# Substitutions in a minibinder against chorismate pyruvate-lyase

The target is a probable chorismate pyruvate-lyase from Gammaproteobacteria.

Target sequence: MYALQPLGYHPKESNWQDYHHFTSSQLPGKVRPWLLDRGSLTQRLIKSSKGQFKVQVLSQQWQRPRLSEATLLGLQHREMAIIREVALLCAGQPWVFARSVIPASSLVGRLRRLRKFNDSSLGEMLFRDPSMRRYPFQIAAIDGQSPQLPASMQASGQLWGRRCRFELAARPIMVSEIFLPDFIP

Starting binder, a 68-residue minibinder: DDDDDDEEIEQVGGALFFLLLSWGASIERAEREYRRFKREVRSGEMSLEDAAAEVLELVLELSRRRSR

Predicted starting complex, target first:
């Protein structure tokens, strides 16, 4: 099939879906409690590895986000973002591949503007319903050969990942985590 | 609802903790900032947005030093 791909073909991204689309039985027992954990994944990794935790930086580049990432972030067109990819090492083993996407528009400092908005009565409306700024985790089955993984981390079979959009002062940021084969919590 | 607010604080705090570590903060520094963030929001000293913005500014400062 690869010989039949047209010039300029863009590989498919994984099928990211809101966590509501999954029953517990669809998620492998090893990763299920981690995929559904709404707390700090990183603090849980540090605790599970008894403090033997390191971040290995794999890349940081200005790039356009993937189409599904731009859609999740509500970006117009092909806005550039700082994209940083790291391996989270637990006891020397790469347990998680993590990717953060911070759009250029989210880097423009308007912190004083946000405080000004919060000092007005109109700012109270934004805090009446905390769910207005929450985005559910999305979960995907990840082909181990997916280009969403660095070449050095590609594997046979299927992996699982999650991602979430966070809004900090109306500035969207995305973080995704893919659990790697050496993930043994 | 207080439970919903705590979940948002934990989610946002977790993302900020990860970002600090990802851009080179020590575990001790990231833990200190994470605890301060949660304390300030839960006590009402700062809104979630203001507290998160302060931590995000630290992340951006770290990213500038590593963007050679």
């Amino acid at each position: 099939m690869y010989a039949l791909q047209p010039l300029g073909y863009h590989p498919k991204e994984s099928n990211w879906q809101d966590y509501h689309h999954f029953t517990s039985s669809q998620l492998p027992g090893k990763v299920r409690p981690w995929l559904l954990d709404r707390g700090s994944l990183t603090q849980r990794l540090i605790k599970s590895s008894k403090g033997q935790f390191k971040v290995q930086v794999l890349s940081q580049q200005w790039q356009r986000p993937r189409l599904s990432e731009a859609t999740l972030l509500g970006l117009q067109h092909r806005e550039m973002a700082i994209i940083r990819e790291v391996a989270l090492l637990c006891a020397g083993q790469p347990w998680v591949f993590a990717r953060s996407v911070i759009p250029a528009s989210s880097l423009v400092g308007r912190l004083r503007r946000l405080r000004k908005f919060n000092d007005s009565s109109l700012g109270e409306m934004l805090f009446r319903d905390p769910s207005m700024r929450r985005y559910p985790f999305q979960i995907a089955a990840i082909d181990g050969q997916s280009p969403q993984l660095p070449a050095s981390m590609q594997a046979s079979g299927q992996l699982w990942g999650r991602r979430c959009r966070f809004e900090l002062a109306a500035r969207p940021i995305m973080v995704s985590e893919i659990f790697l084969p050496d993930f043994i919590p | 609802d207080d439970d919903d607010d705590d979940e948002e604080i934990e989610q946002v705090g977790g993302a900020l903790f990860f970002l600090l570590l990802s851009w080179g903060a020590s575990i001790e520094r990231a833990e200190r900032e994470y605890r301060r963030f949660k304390r300030e929001v839960r006590s009402g000293e700062m809104s979630l947005e203001d507290a998160a913005a302060e931590v995000l500014e630290l992340v951006l400062e770290l990213s500038r030093r590593r963007s050679r």

Every structure and outcome here is a computer prediction, and nothing has been measured.

## Candidate 1: E10D

The binder's E10, in helix 1, grazes target R38. Against the starting design, our first baseline, E10D is a predicted tie. Aspartate keeps both the negative charge and the faint contact, so length seems unimportant here.

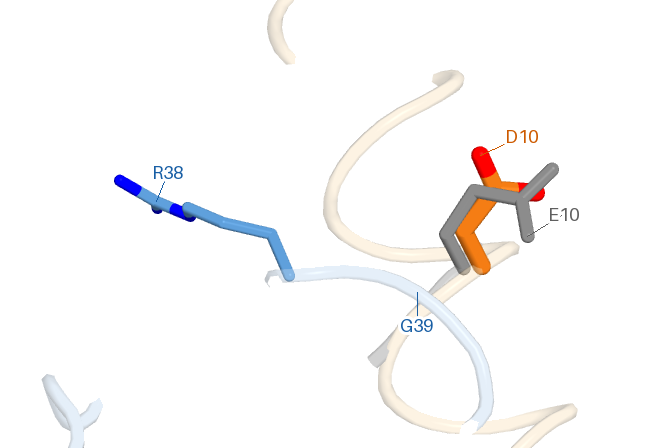
E10D beside target R38 and G39, with the old side chain gray, the new one orange and target residues blue. The close-ups each come from a single predicted structure, whose polar contacts are dashed; only those that persist from model to model count as bonds in the text.

## Candidate 2: E57Q

In binder helix 3, E57 has no consistent contact with the target. With E57Q, predicted binding stays about the same. Glutamine finds no partner either, suggesting the charge contributes little in this pose.

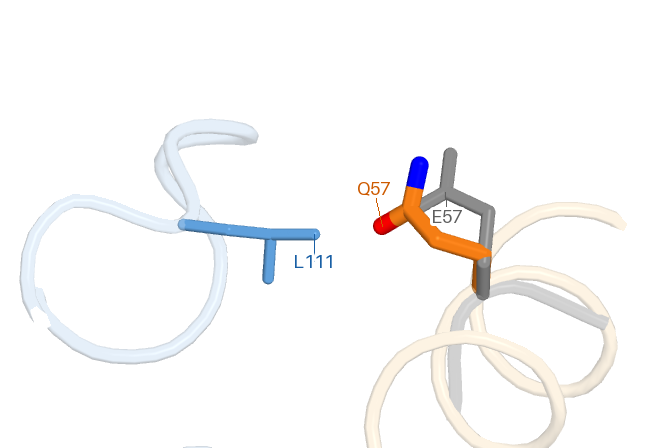
E57Q near target L111.

## Candidate 3: V12R

The binder's V12, in helix 1, rests against target L168. Relative to the baseline, V12R weakens the predicted association. Arginine leaves L168 to lie against target E167 and hydrogen bond to its backbone. The binder shifts, and its S22 loses a side-chain hydrogen bond to target R84. The new polar contact apparently fails to repay these losses.

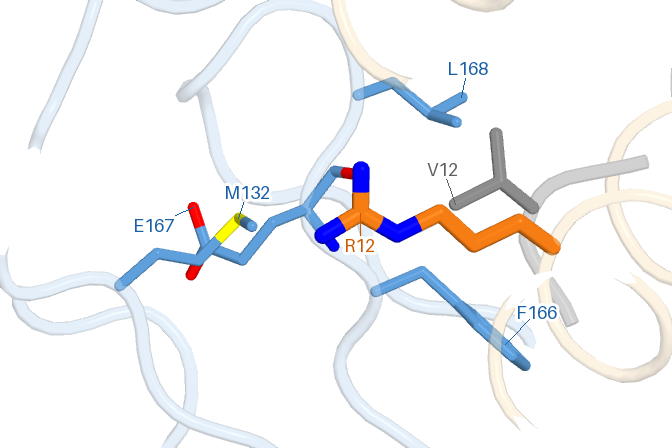
V12R with target M132, F166, E167 and L168.

## Candidate 4: S47Q

S47 sits in a binder loop, with no lasting target contact. Following S47Q, modelled binding is essentially unaltered. The longer glutamine also stays clear of the target, which probably explains the indifference.

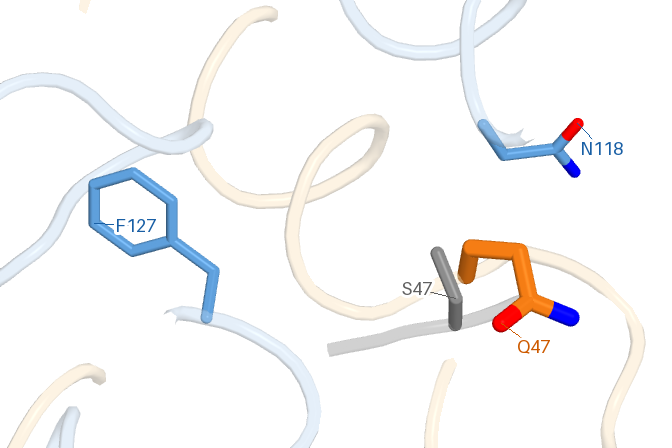
S47Q near target N118 and F127.

## Candidate 5: E8D

E8, in binder helix 1, brushes target R133 and R134. The model estimates that E8D leaves binding much as it was. Aspartate forms a salt bridge with R134 while binder E7 loses its own, so the exchange may simply cancel out.

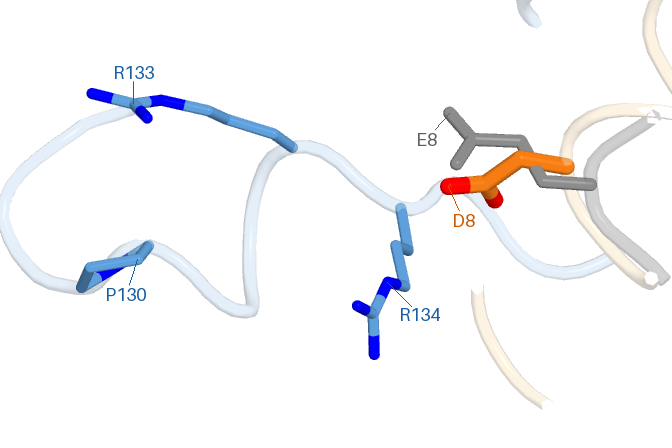
E8D with target P130, R133 and R134.

## Candidate 6: E31N

The binder's E31, in helix 2, only skims target Q43. E31N versus the baseline is a draw in predicted binding. Asparagine makes the same marginal contact, so neither charge nor length appears to matter much.

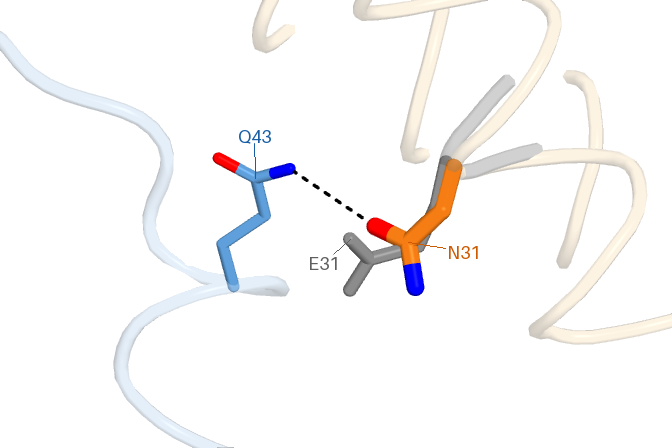
E31N beside target Q43.

## Candidate 7: W23F

W23, in binder helix 1, lies against target Q60 and R84 and hydrogen bonds to Q60. With W23F, predicted binding improves greatly, and this becomes the baseline.

Phenylalanine gives up the hydrogen bond but keeps both neighbors and adds target I82 and I102. The smaller, wholly nonpolar ring probably fits these hydrophobic strand residues better. Binder S63 also gains a backbone hydrogen bond to Q60. The gain comes despite lost hydrogen bonds from the side chains of binder S22 and Y34, and looser packing at binder L21.

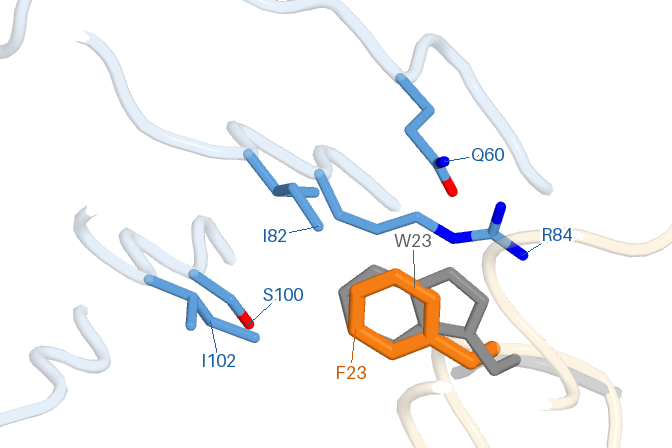
W23F among target Q60, I82, R84, S100 and I102.

## Candidate 8: L60Y

The binder's L60, in helix 3, packs against target L107. Compared with the baseline, L60Y makes no real difference to the predicted association. Tyrosine keeps L107 and reaches target I82, but binder L56 loses target I173, perhaps offsetting the gain.

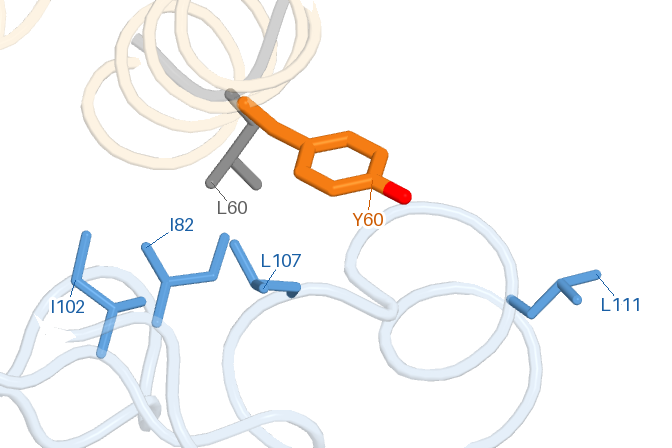
L60Y with target I82, I102, L107 and L111.

## Candidate 9: L21V

In binder helix 1, L21 now lightly touches target T42, I46, F53 and V55. After L21V, computed binding is about level. Valine settles against F53, while binder F23 slips off target Q60. Either aliphatic side chain seems adequate for this mostly hydrophobic patch.

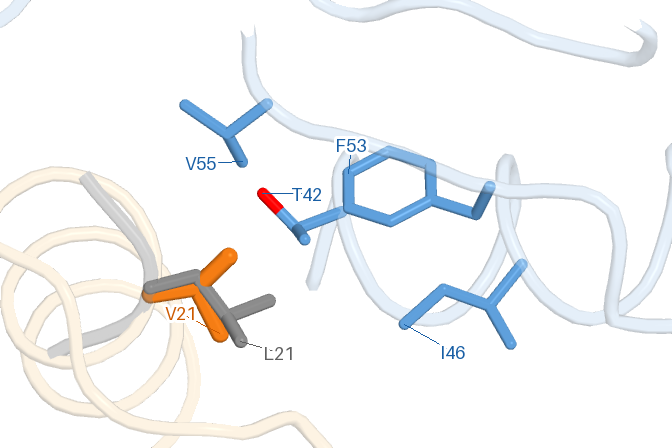
L21V with target T42, I46, F53 and V55.

## Candidate 10: S22T

The binder's S22, in helix 1, makes a backbone hydrogen bond with target R84. The model estimates that S22T diminishes binding. Threonine keeps that bond and presses against target V86, but binder F18, F23 and I27 lose their packing against target L88, Q60 and F53, respectively. The extra methyl group may wedge the surfaces apart.

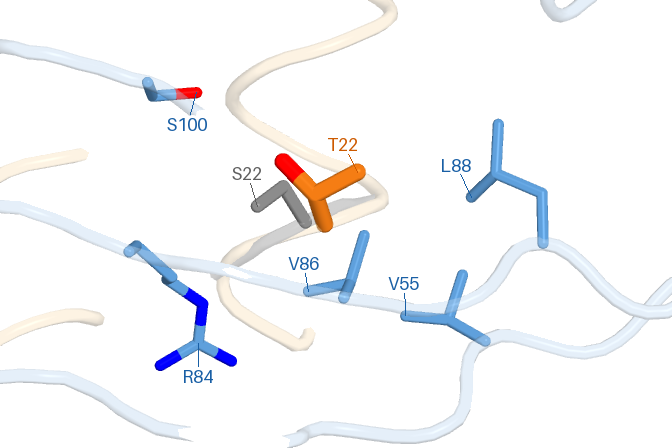
S22T with target V55, R84, V86, L88 and S100.

## Candidate 11: L56Q

L56, in binder helix 3, sits against target I173. Between L56Q and the baseline, the predicted advantage goes heavily to the baseline. The variant has no reliable pose, so its contacts cannot be read. Plausibly, a polar amide is a poor replacement for leucine against a hydrophobic partner.

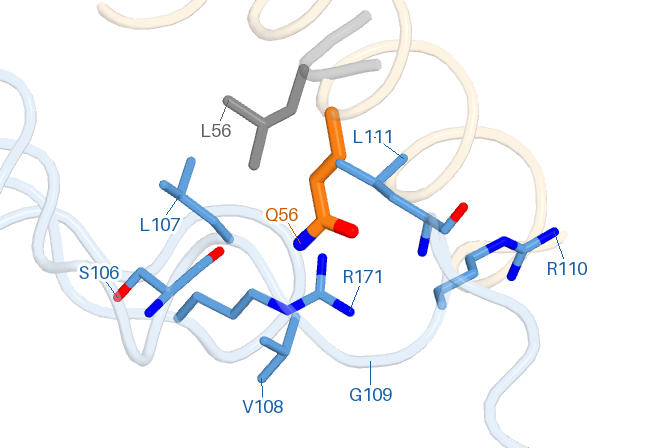
L56Q laid onto the baseline's pose, near target L107, L111 and R171.

## Candidate 12: S22L

Leucine now replaces binder S22, the backbone hydrogen-bond partner of target R84. For S22L, predicted binding deteriorates sharply. Like threonine, leucine keeps the bond and meets target V86, while binder E8 loses a salt bridge to target R133. The contacts hardly explain so large a drop, though crowding would fit both results.

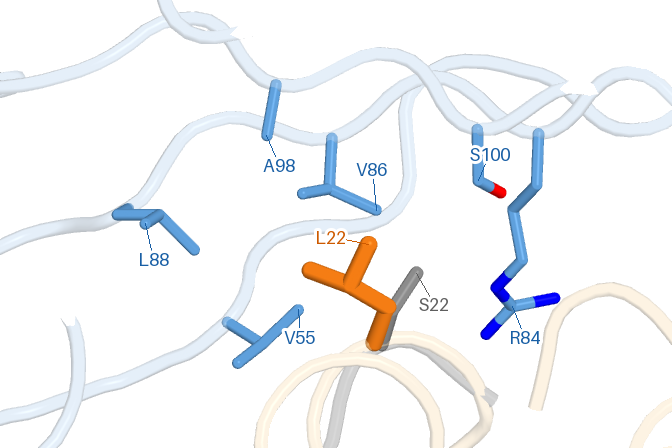
S22L with target R84, V86, L88 and A98.

## Candidate 13: S63P

The binder's S63, in helix 3, has a backbone hydrogen bond with target Q60. Relative to the baseline, S63P weakens the modelled association. That contact disappears, and binder F23 loses target Q60 and I82. Proline lacks a backbone NH and tends to distort helices, which could unsettle the phenylalanine's packing.

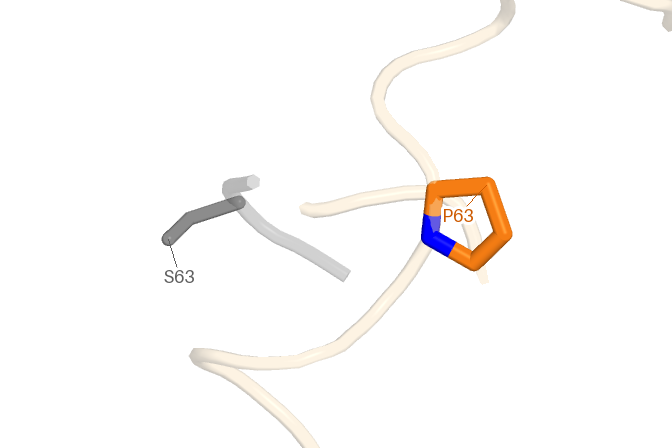
S63P with the old binder laid onto the new pose, and no target residue close enough to draw.

## Candidate 14: S22N

Binder S22, bonded through its backbone to target R84, next becomes asparagine. Following S22N, predicted binding is greatly reduced. The bond survives and asparagine contacts target V86, but binder F18 loses target L88. Branched, hydrophobic and polar replacements have all fared worse, pointing to size as the shared problem.

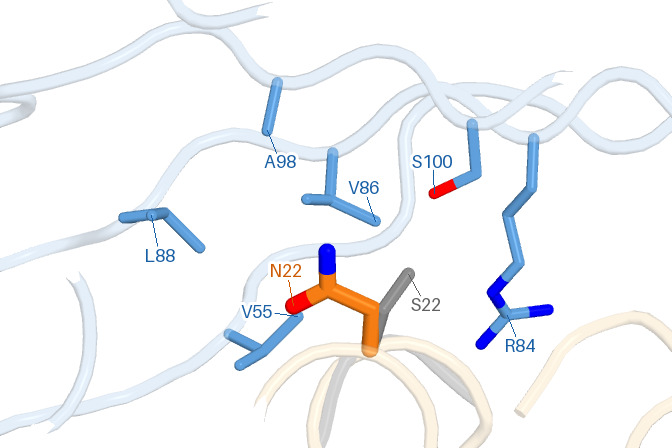
S22N with target R84, V86, L88 and A98.

## Candidate 15: A52E

A52, in binder helix 3, makes only glancing contact with target A169 in the baseline. The model estimates that A52E boosts binding, and it joins W23F in the new baseline.

Glutamate forms a salt bridge with target R128, packs against target L168 and A169, and hydrogen bonds to the A169 backbone. Its length and charge probably suit a site where nonpolar surface lies beside an arginine. The binder also shifts, bringing its D4 to target P130 and R133 and its D5 to target F127, which may contribute.

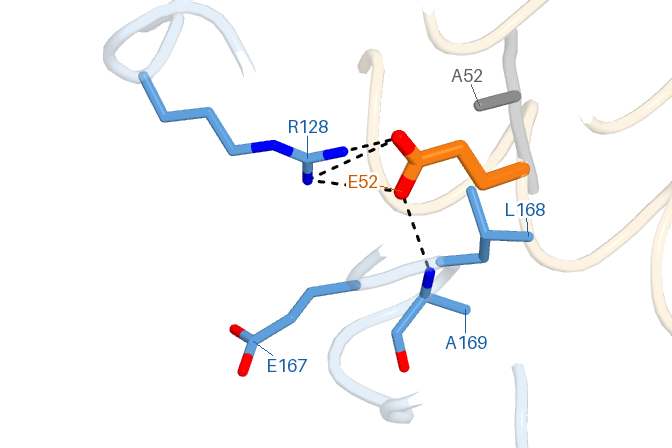
A52E with target R128, E167, L168 and A169.

## Candidate 16: E57D

In the shifted pose, binder E57 rests against target L111. E57D versus the baseline strongly favors the baseline in predicted binding. Aspartate leaves L111 and merely grazes target R110. The binder moves, rearranging its helix 1 salt bridges and pulling its D5 off target F127. With the charge unchanged, lost reach is a likely cause. The tolerated E57Q kept the length, although it was tried on an earlier baseline.

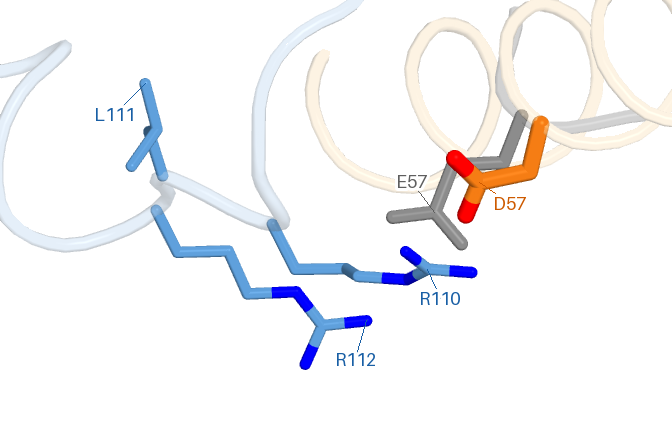
E57D with target R110, L111 and R112.

## Candidate 17: V12Q

Binder V12 still packs against target L168. With V12Q, binding probably persists about unchanged. The pose shifts and salt bridges to target R128 and R133 are lost from helix 1. Glutamine hydrogen bonds to the target's E167 backbone, as arginine did, but also keeps L168. That may be why it is tolerated, though the baselines differ.

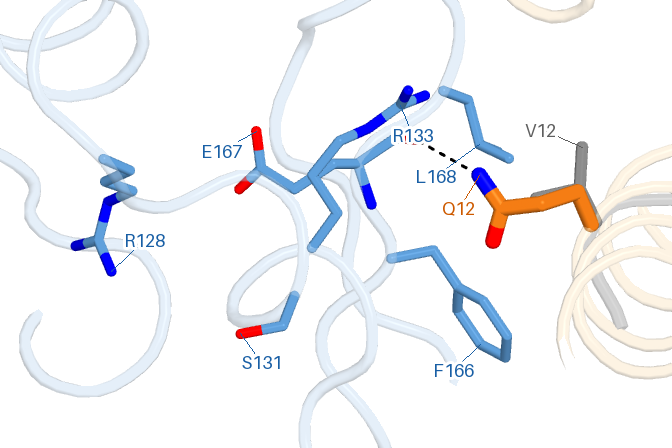
V12Q near target F166, E167 and L168.

## Candidate 18: R66S

R66, in the binder's C-terminal tail, just brushes target Q60. Relative to the baseline, R66S greatly weakens the predicted association. Serine hydrogen bonds to target Q60 and R84, yet the binder shifts, and its D4, D5 and E8 lose contacts with target P130, F127 and R128, respectively. The local contacts do not explain the drop, but those distant losses might.

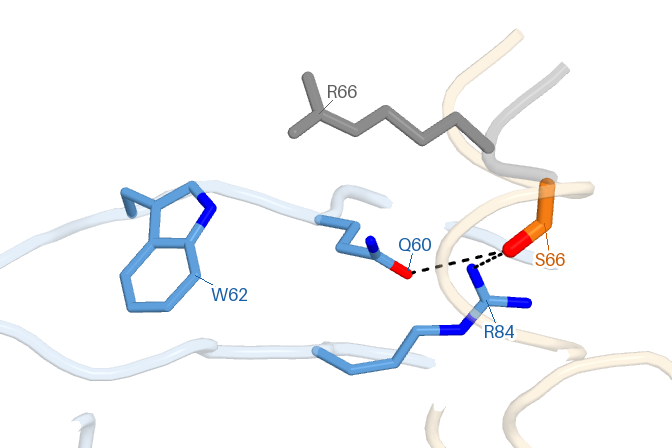
R66S with target Q60, W62 and R84.

## What this target wants

The best design carries W23F and A52E and is predicted to bind far better than the start.

Final binder: DDDDDDEEIEQVGGALFFLLLSFGASIERAEREYRRFKREVRSGEMSLEDAEAEVLELVLELSRRRSR

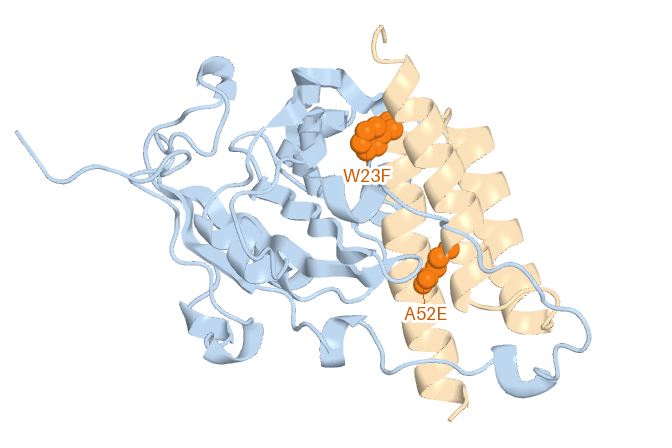
The final complex, with the target pale blue, the binder pale orange and the substituted side chains as orange spheres.

The predictions favor a hydrophobic center, with phenylalanine at binder position 23 against target I82 and I102, and leucine at 56 against target I173. Binder F17 and F18, never varied, cover target I46 and the L88, A98 and V175 patch, respectively. Position 22 does best with a small serine, and position 12 with a side chain that keeps contact with target L168.

Around that center, the models favor acidic residues facing the target's arginines. Glutamate at binder position 52 reaches R128, while binder D4, E7, E8 and E54 pair with R133, R38, R134 and R112, respectively. Positions 10, 31 and 47 tolerate the polar replacements tried, 21 accepts valine and 60 accepts tyrosine.

The predictions argue against enlarging binder position 22, shortening E57, or placing arginine at 12, glutamine at 56, proline at 63 or serine at 66. A new hydrogen bond alone is a poor guide, since it can come with a shift that costs contacts elsewhere.